Interviewer: The target is a DUF2764 domain-containing protein from Gemmatimonas sp. SG8_38_2: MRRRYYQLVASLPALPDFRRTRLLPLSRWRLEERLSLLHDDDRAELMKAERLVSWRRQPVSRTTEQIVAIYDDVMATTRNQDLRAMVDFRMNMRTVMVALRLRRRGKGAPSGQWGTGPYTRFIESRWAEPEFGLAAVFPWIPDAQSLLDRGDAMELEKLLMGQSWKRLSQIADSRPFGFEQVFAFAYKWDILHRWLSYDAEKARERFEELIMEVTSDHQDLFA

The starting binder is: MSKKERLEELAKLLAEASKFMEAAINIAFDTGGEVLKEEIKNVKKQYRKKKKKIIKEAIKILKEK

Structure prediction before any mutation:
Amino acid sequence: MRRRYYQLVASLPALPDFRRTRLLPLSRWRLEERLSLLHDDDRAELMKAERLVSWRRQPVSRTTEQIVAIYDDVMATTRNQDLRAMVDFRMNMRTVMVALRLRRRGKGAPSGQWGTGPYTRFIESRWAEPEFGLAAVFPWIPDAQSLLDRGDAMELEKLLMGQSWKRLSQIADSRPFGFEQVFAFAYKWDILHRWLSYDAEKARERFEELIMEVTSDHQDLFA
Amino acid sequence: MSKKERLEELAKLLAEASKFMEAAINIAFDTGGEVLKEEIKNVKKQYRKKKKKIIKEAIKILKEK
Repeated sequence: MRRRYYQLVASLPALPDFRRTRLLPLSRWRLEERLSLLHDDDRAELMKAERLVSWRRQPVSRTTEQIVAIYDDVMATTRNQDLRAMVDFRMNMRTVMVALRLRRRGKGAPSGQWGTGPYTRFIESRWAEPEFGLAAVFPWIPDAQSLLDRGDAMELEKLLMGQSWKRLSQIADSRPFGFEQVFAFAYKWDILHRWLSYDAEKARERFEELIMEVTSDHQDLFA
Repeated sequence: MSKKERLEELAKLLAEASKFMEAAINIAFDTGGEVLKEEIKNVKKQYRKKKKKIIKEAIKILKEK
């Protein structure tokens, strides 16, 4: 029997498309409060998969070997099929992006443990093909390549976040009142939170603070 | 253009540079961070240079009579 989370799901506000909203409708503290209502095993699966799926800032020291180990553990221990599919979706995106970046730098087809999932070897064998032969599977590749060529990091992140947002929305729509609506909300919340963190108003406030610090340190220059 | 308007323009330039740097680093980590370590270092270096130039210009404006 699938668990149903009628009260939990009803308590979650709507998340408008991350590209069209300026407001985060729920604080992180209140999100965590809602997530505490999950059964322990569902919460454990959400938290474990979060390390791969979520757009929260990841540890900068995390190696490819560590990512592969986390992936193997998640795929071995997660029972929810939609969550496993989301993990594969996100990791396939990573594998393709690593390949695009390596090829752009003039590297040959990589060997060893450089990616995860079923397309790793396929990409190696099709390294010279513009989309690695994967444009039908990952229609976003031509746009991602173009954005890489232009160095447009903001639009590249927006493109990839958009793919994750779309997939999470599809999963949630197919599973009324399920665990899937809860983890899709949580992971979409992370996308929205990160996108809003690029707020120019906050950066302006930070600039003013920096100027105050520098001029305070050099007050003798104004005397 | 007034001092205030010029400082506001520099704040805007730094905000855009900061957003670009953060997005470039985040996307590199999300898409292969360890493999792209040197690119991440270069992105950080370019941002620091731009930030330094903007701050120097802001200080110059503040010193004008």

All structures and outcomes here are computed, not measured.

What does Ala24Thr do in the binder's first helix?

Designer: The model cannot place the starting binder reliably, so Ala24 has no known partners. Predicted binding is essentially unchanged, and placement stays uncertain.

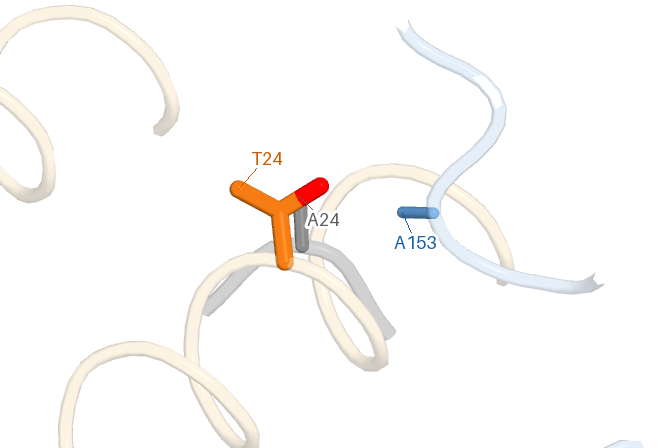
Ala24Thr beside target Ala153, with the old side chain gray, the new one orange and target residues blue. Only one of the repeated predictions is pictured each time, with dashes for its possible hydrogen bonds; a bond that most other predictions lack is treated as absent in the text.

Interviewer: And Ala15Glu + Val35Glu + Ile54Ser, across both helices?

Designer: Predicted affinity falls. There are no trustworthy contacts to explain why.

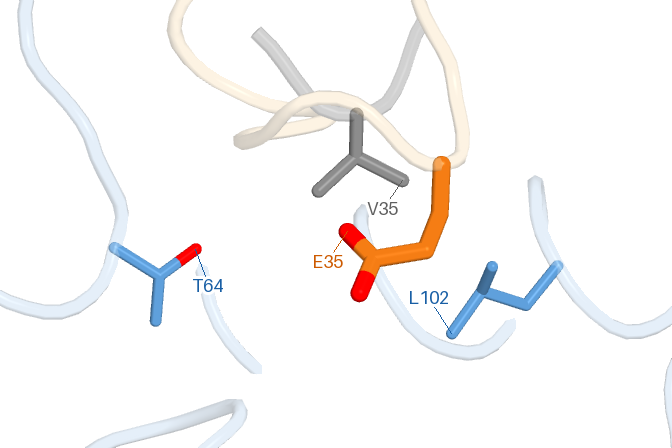
Val35Glu with target Thr64 and Leu102.

Interviewer: What about Ala11Met, in the first helix?

Designer: Predicted binding holds level, and the longer side chain brings no settled pose.

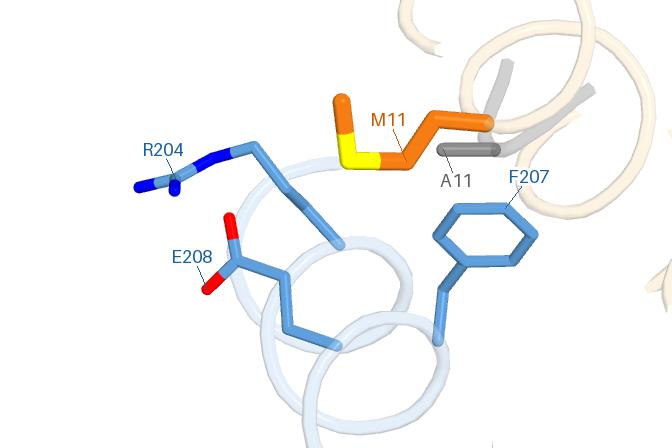
Ala11Met with target Arg204, Phe207 and Glu208.

Interviewer: And Ala23Trp, further along?

Designer: This mutant is less likely to bind, by the model. Tryptophan may be too bulky, though no reliable structure supports that.

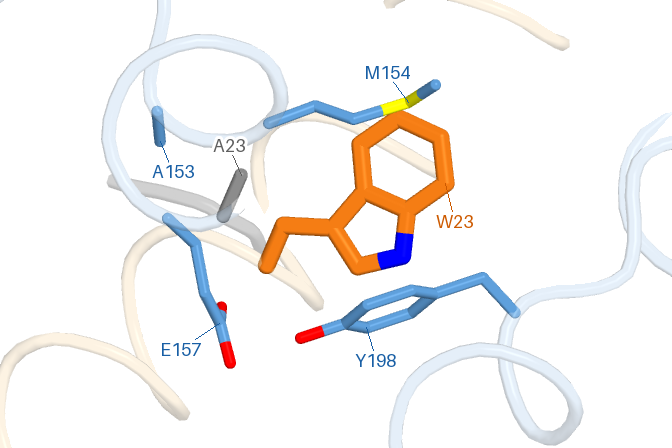
Ala23Trp with target Ala153, Met154, Glu157 and Tyr198.

Interviewer: How does Lys19Glu + Asp30Asn + Glu39Gln + Leu62Ile fare, with two replacements per helix?

Designer: It is predicted to diminish binding. The pose remains unresolved, and no single replacement can be blamed.

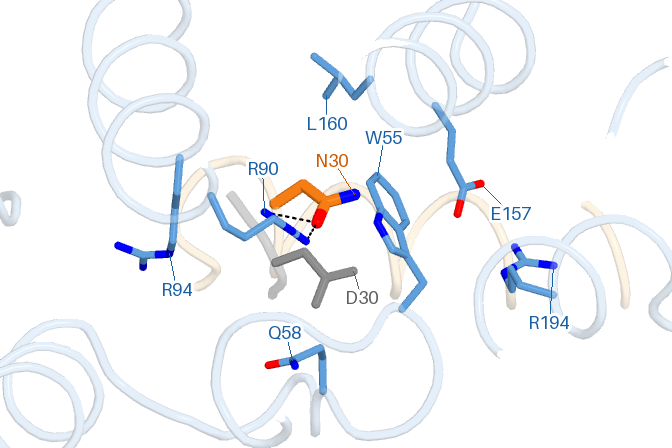
Asp30Asn with target Arg90, Arg94 and Arg194.

Interviewer: And Leu14Phe + Val35Ala + Lys63Glu, also spanning both helices?

Designer: Predicted affinity is about the same, with contacts still unknown. The starting sequence remains the working design.

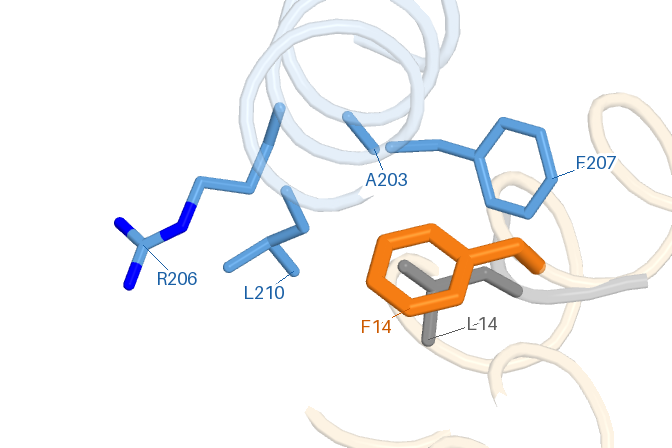
Leu14Phe with target Arg206, Phe207 and Leu210.

Interviewer: What does Ala11Gly do?

Designer: The alanine has no established partners. Without its methyl group, predicted binding is stronger, and this becomes the working design. The binder now has a defined pose, with Gly11 grazing target Arg204 and Phe207, but such faint contact does not explain the gain.

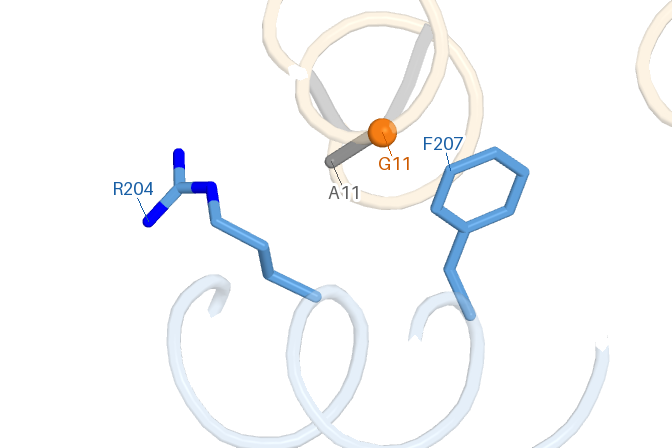
Ala11Gly with target Arg204 and Phe207.

Interviewer: What about Lys19Leu + Phe20Gln + Ile27Leu, in the first helix?

Designer: Beforehand, Lys19 lies against target Met154 and Tyr198, Phe20 against Ala153, and Ile27 against Trp55, Glu157 and Leu160. Predicted affinity rises sharply, and all three are kept.

Leu19 additionally reaches target Asp199 and Ala200. Gln20 hydrogen-bonds to Asp152 and the backbone of Ala153 and Met154, while Leu27 settles against Ala153, Leu156 and Glu157. Binder Asp30 also gains a salt bridge to target Arg90. Pairing the target's polar backbone groups amid hydrophobic packing plausibly helps, though the contributions cannot be separated.

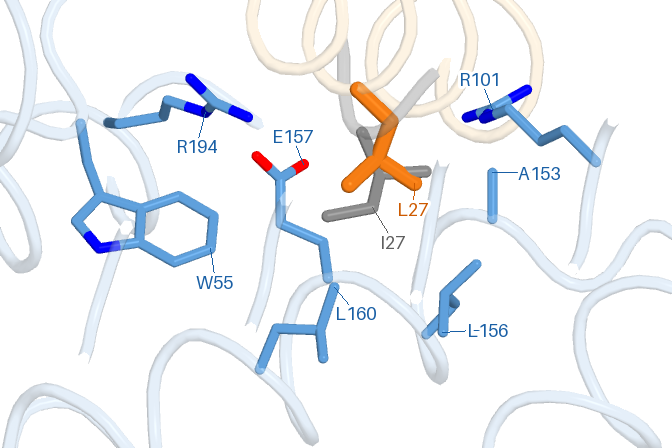
Ile27Leu with target Trp55, Ala153, Leu156, Glu157 and Leu160.

Interviewer: And Ala24Met + Glu39Leu + Leu62Tyr?

Designer: Ala24 only brushes target Ala153. In the second helix, Glu39 forms salt bridges with target Arg101 and Arg105, and Leu62 skims Ile211 and Thr215. Predicted binding is much weaker, so the mutant is dropped.

Leu39 still touches Arg105 but cannot pair with either charge, a likely cost. Met24 meets target Gly151 and Ala153, and Tyr62 meets Thr215, while hydrogen bonds to target Arg57 and Arg62 disappear.

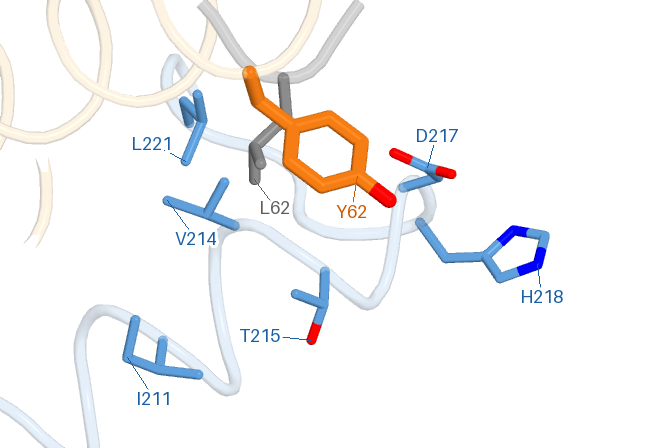
Leu62Tyr with target Ile211, Val214 and Thr215.

Interviewer: What happens with Gly11Lys + Gly32Ser + Val35Leu?

Designer: Gly11 has its faint contacts, Gly32 in the connecting loop grazes target Arg62, Ile67 and Arg94, and Val35 has no steady partner. The combination is predicted to boost binding and carries forward.

Lys11 lies along target Arg204 and Phe207 and forms a salt bridge with Glu208. Ser32 hydrogen-bonds to target Thr64, and Leu35 reaches Leu102 and Arg105. Engaging these underused positions probably accounts for the gain.

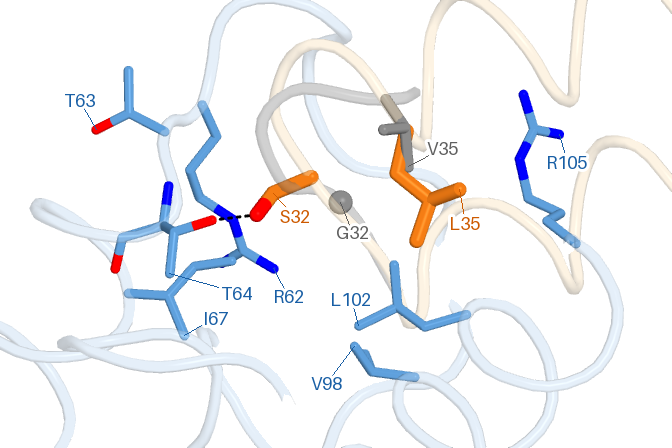
Gly32Ser and Val35Leu with target Thr63, Thr64, Leu102 and Arg105.

Interviewer: And Leu14Phe + Phe29Asn + Leu36Lys + Arg48Glu?

Designer: Leu14 rests on target Phe207, Phe29 on target Arg57, Gln58 and Val60, and Leu36 on that same valine. Arg48 has no lasting contact. By the model, this mutant is more likely to bind, and it becomes the working design.

Phe14 spreads across target Arg206, Phe207 and Leu210, and Lys36 hydrogen-bonds to the backbone of target Val60. Asn29 and Glu48 have no steady partners. The ring's broader packing may help, but Leu14Phe also appeared in an earlier neutral combination, so it cannot claim the credit alone.

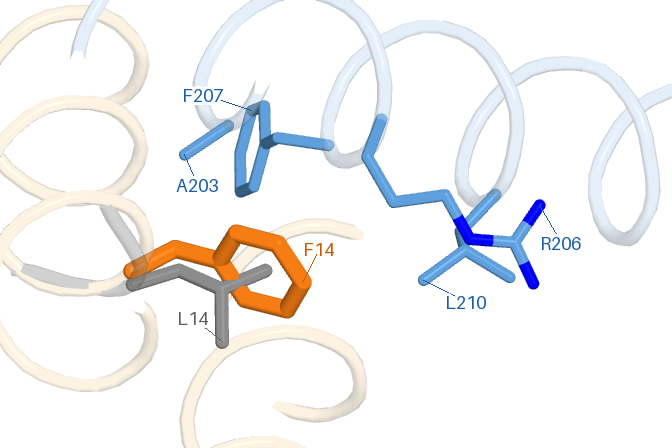
Leu14Phe with target Ala203, Arg206, Phe207 and Leu210.

Interviewer: How about Ser18Arg + Ala23Glu + Glu38Asp?

Designer: Ser18 lightly touches target Ala203, Ala23 nestles among Ala153, Met154 and Tyr198, and second-helix Glu38 pairs with Arg105. Predicted affinity falls steeply, and the working design stands.

Arg18 finds no stable partner. Glu23 gains a salt bridge to target Arg194 but sits near the negative Glu157, and the shorter Asp38 loses its bridge. Charge repulsion and lost reach are both plausible causes.

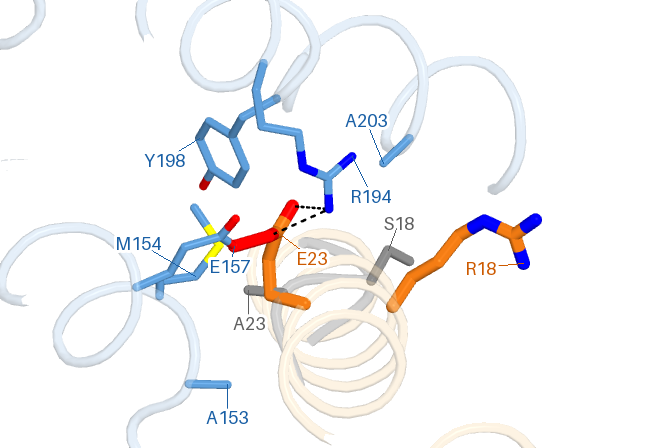
Ala23Glu and Ser18Arg with target Glu157, Arg194, Tyr198 and Ala203.

Interviewer: And Leu10Phe + Gln20Leu + Ala23Val + Leu35Val?

Designer: First-helix Leu10 contacts target Phe207, Gln20 and Ala23 sit as described, and Leu35 now covers target Val98, Arg101 and Leu102. Predicted binding is weaker, so none is kept.

Phe10 scarcely reaches Phe207, Leu20 trades its hydrogen bonds for simple contact with Ala153, Val23 additionally touches Glu157, and Val35 loses Val98. The missing hydrogen bonds and thinner packing may outweigh the polar contacts gained elsewhere.

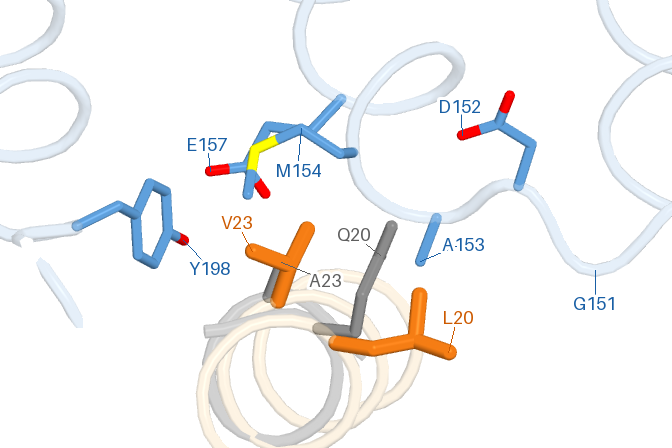
Ala23Val and Gln20Leu with target Asp152, Ala153, Met154 and Glu157.

Interviewer: What does Phe14Met + Ala58Thr + Lys63Glu do?

Designer: Phe14 covers its patch around target Phe207. Late in the second helix, Ala58 touches target Phe207 and Ile211, while Lys63 has no steady partner. Predicted affinity hardly moves, and the working design stays.

Met14 retains only Phe207, Thr58 keeps the alanine's partners, and binder Ile55 shifts from Phe207 to Ile211. This patch seems to tolerate some repacking.

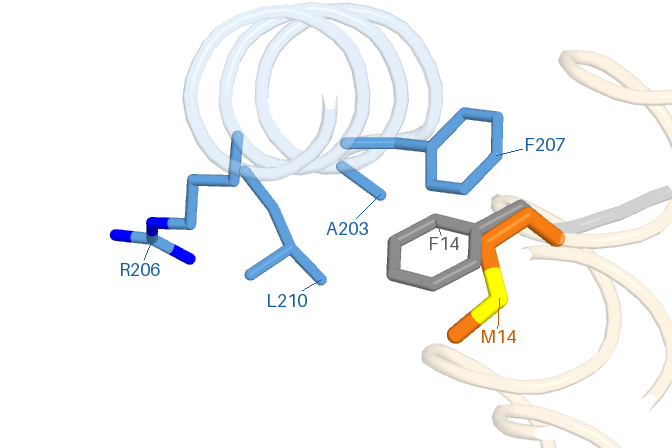
Phe14Met with target Arg206, Phe207 and Leu210.

Interviewer: And Glu9Leu + Glu22Lys + Leu27Gln, in the first helix?

Designer: Glu9 makes no regular contact, Glu22 pairs with target Arg194 and leans on Tyr198, and Leu27 meets Ala153, Leu156 and Glu157. Predicted binding is similar, so the mutant is not adopted.

Leu9 stays unengaged. Lys22 hydrogen-bonds to the backbone of target Ser197, and Gln27 to Arg101, Glu157 and the Ala153 backbone. Binder Asp30 switches from target Arg90 to Arg194. The gains and losses may simply cancel.

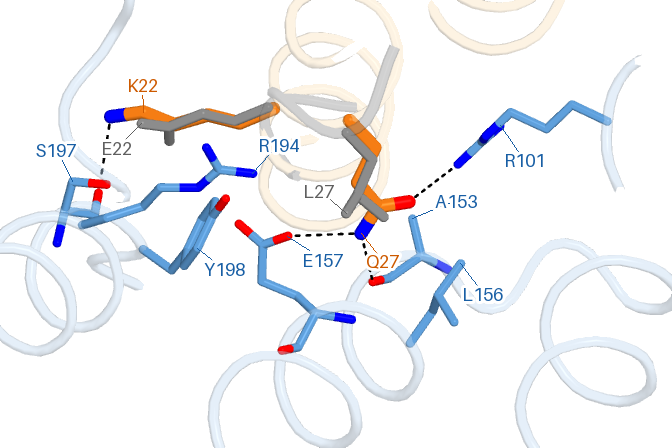
Leu27Gln and Glu22Lys with target Arg101, Glu157, Arg194 and Ser197.

Interviewer: Which design is best overall?

Designer: The working design, with Ala11Lys (by way of glycine) + Leu14Phe + Lys19Leu + Phe20Gln + Ile27Leu + Phe29Asn + Gly32Ser + Val35Leu + Leu36Lys + Arg48Glu. Its predicted binding is far stronger than the starting binder's, and its interface is confidently modelled.

Its sequence is: MSKKERLEELKKLFAEASLQMEAAINLANDTSGELKKEEIKNVKKQYEKKKKKIIKEAIKILKEK

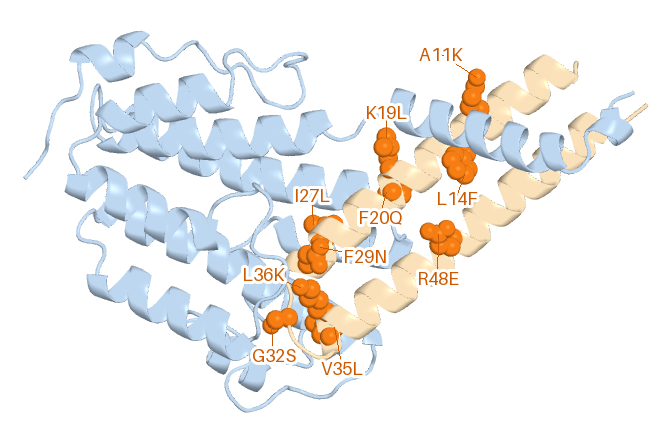
The final complex, with the target pale blue, the binder pale orange and side chains that differ from the start as orange spheres.

Interviewer: What does this target want from a binder?

Designer: The predictions favor hydrophobic cover for target Phe207, Leu210, Ile211 and Val214, supplied by binder positions 10, 14, 55, 58, 59 and 62, with Lys11 pairing with target Glu208 alongside. Around target Ala153, Met154 and Tyr198, they favor leucine at 19, a hydrogen-bonding glutamine at 20 and a small alanine at 23, while 27 takes leucine or perhaps glutamine.

The target's arginines suit acidic side chains at binder positions 22, 30, 38 and 39. Binder Leu35 adds packing beside them, and Ser32 and Lys36 add hydrogen bonds.

The predictions disfavor mutants that enlarge position 23, remove the hydrogen bonds at 20, shorten Glu38 or neutralize Glu39. Most of those replacements come in combinations, so each warning is an inference.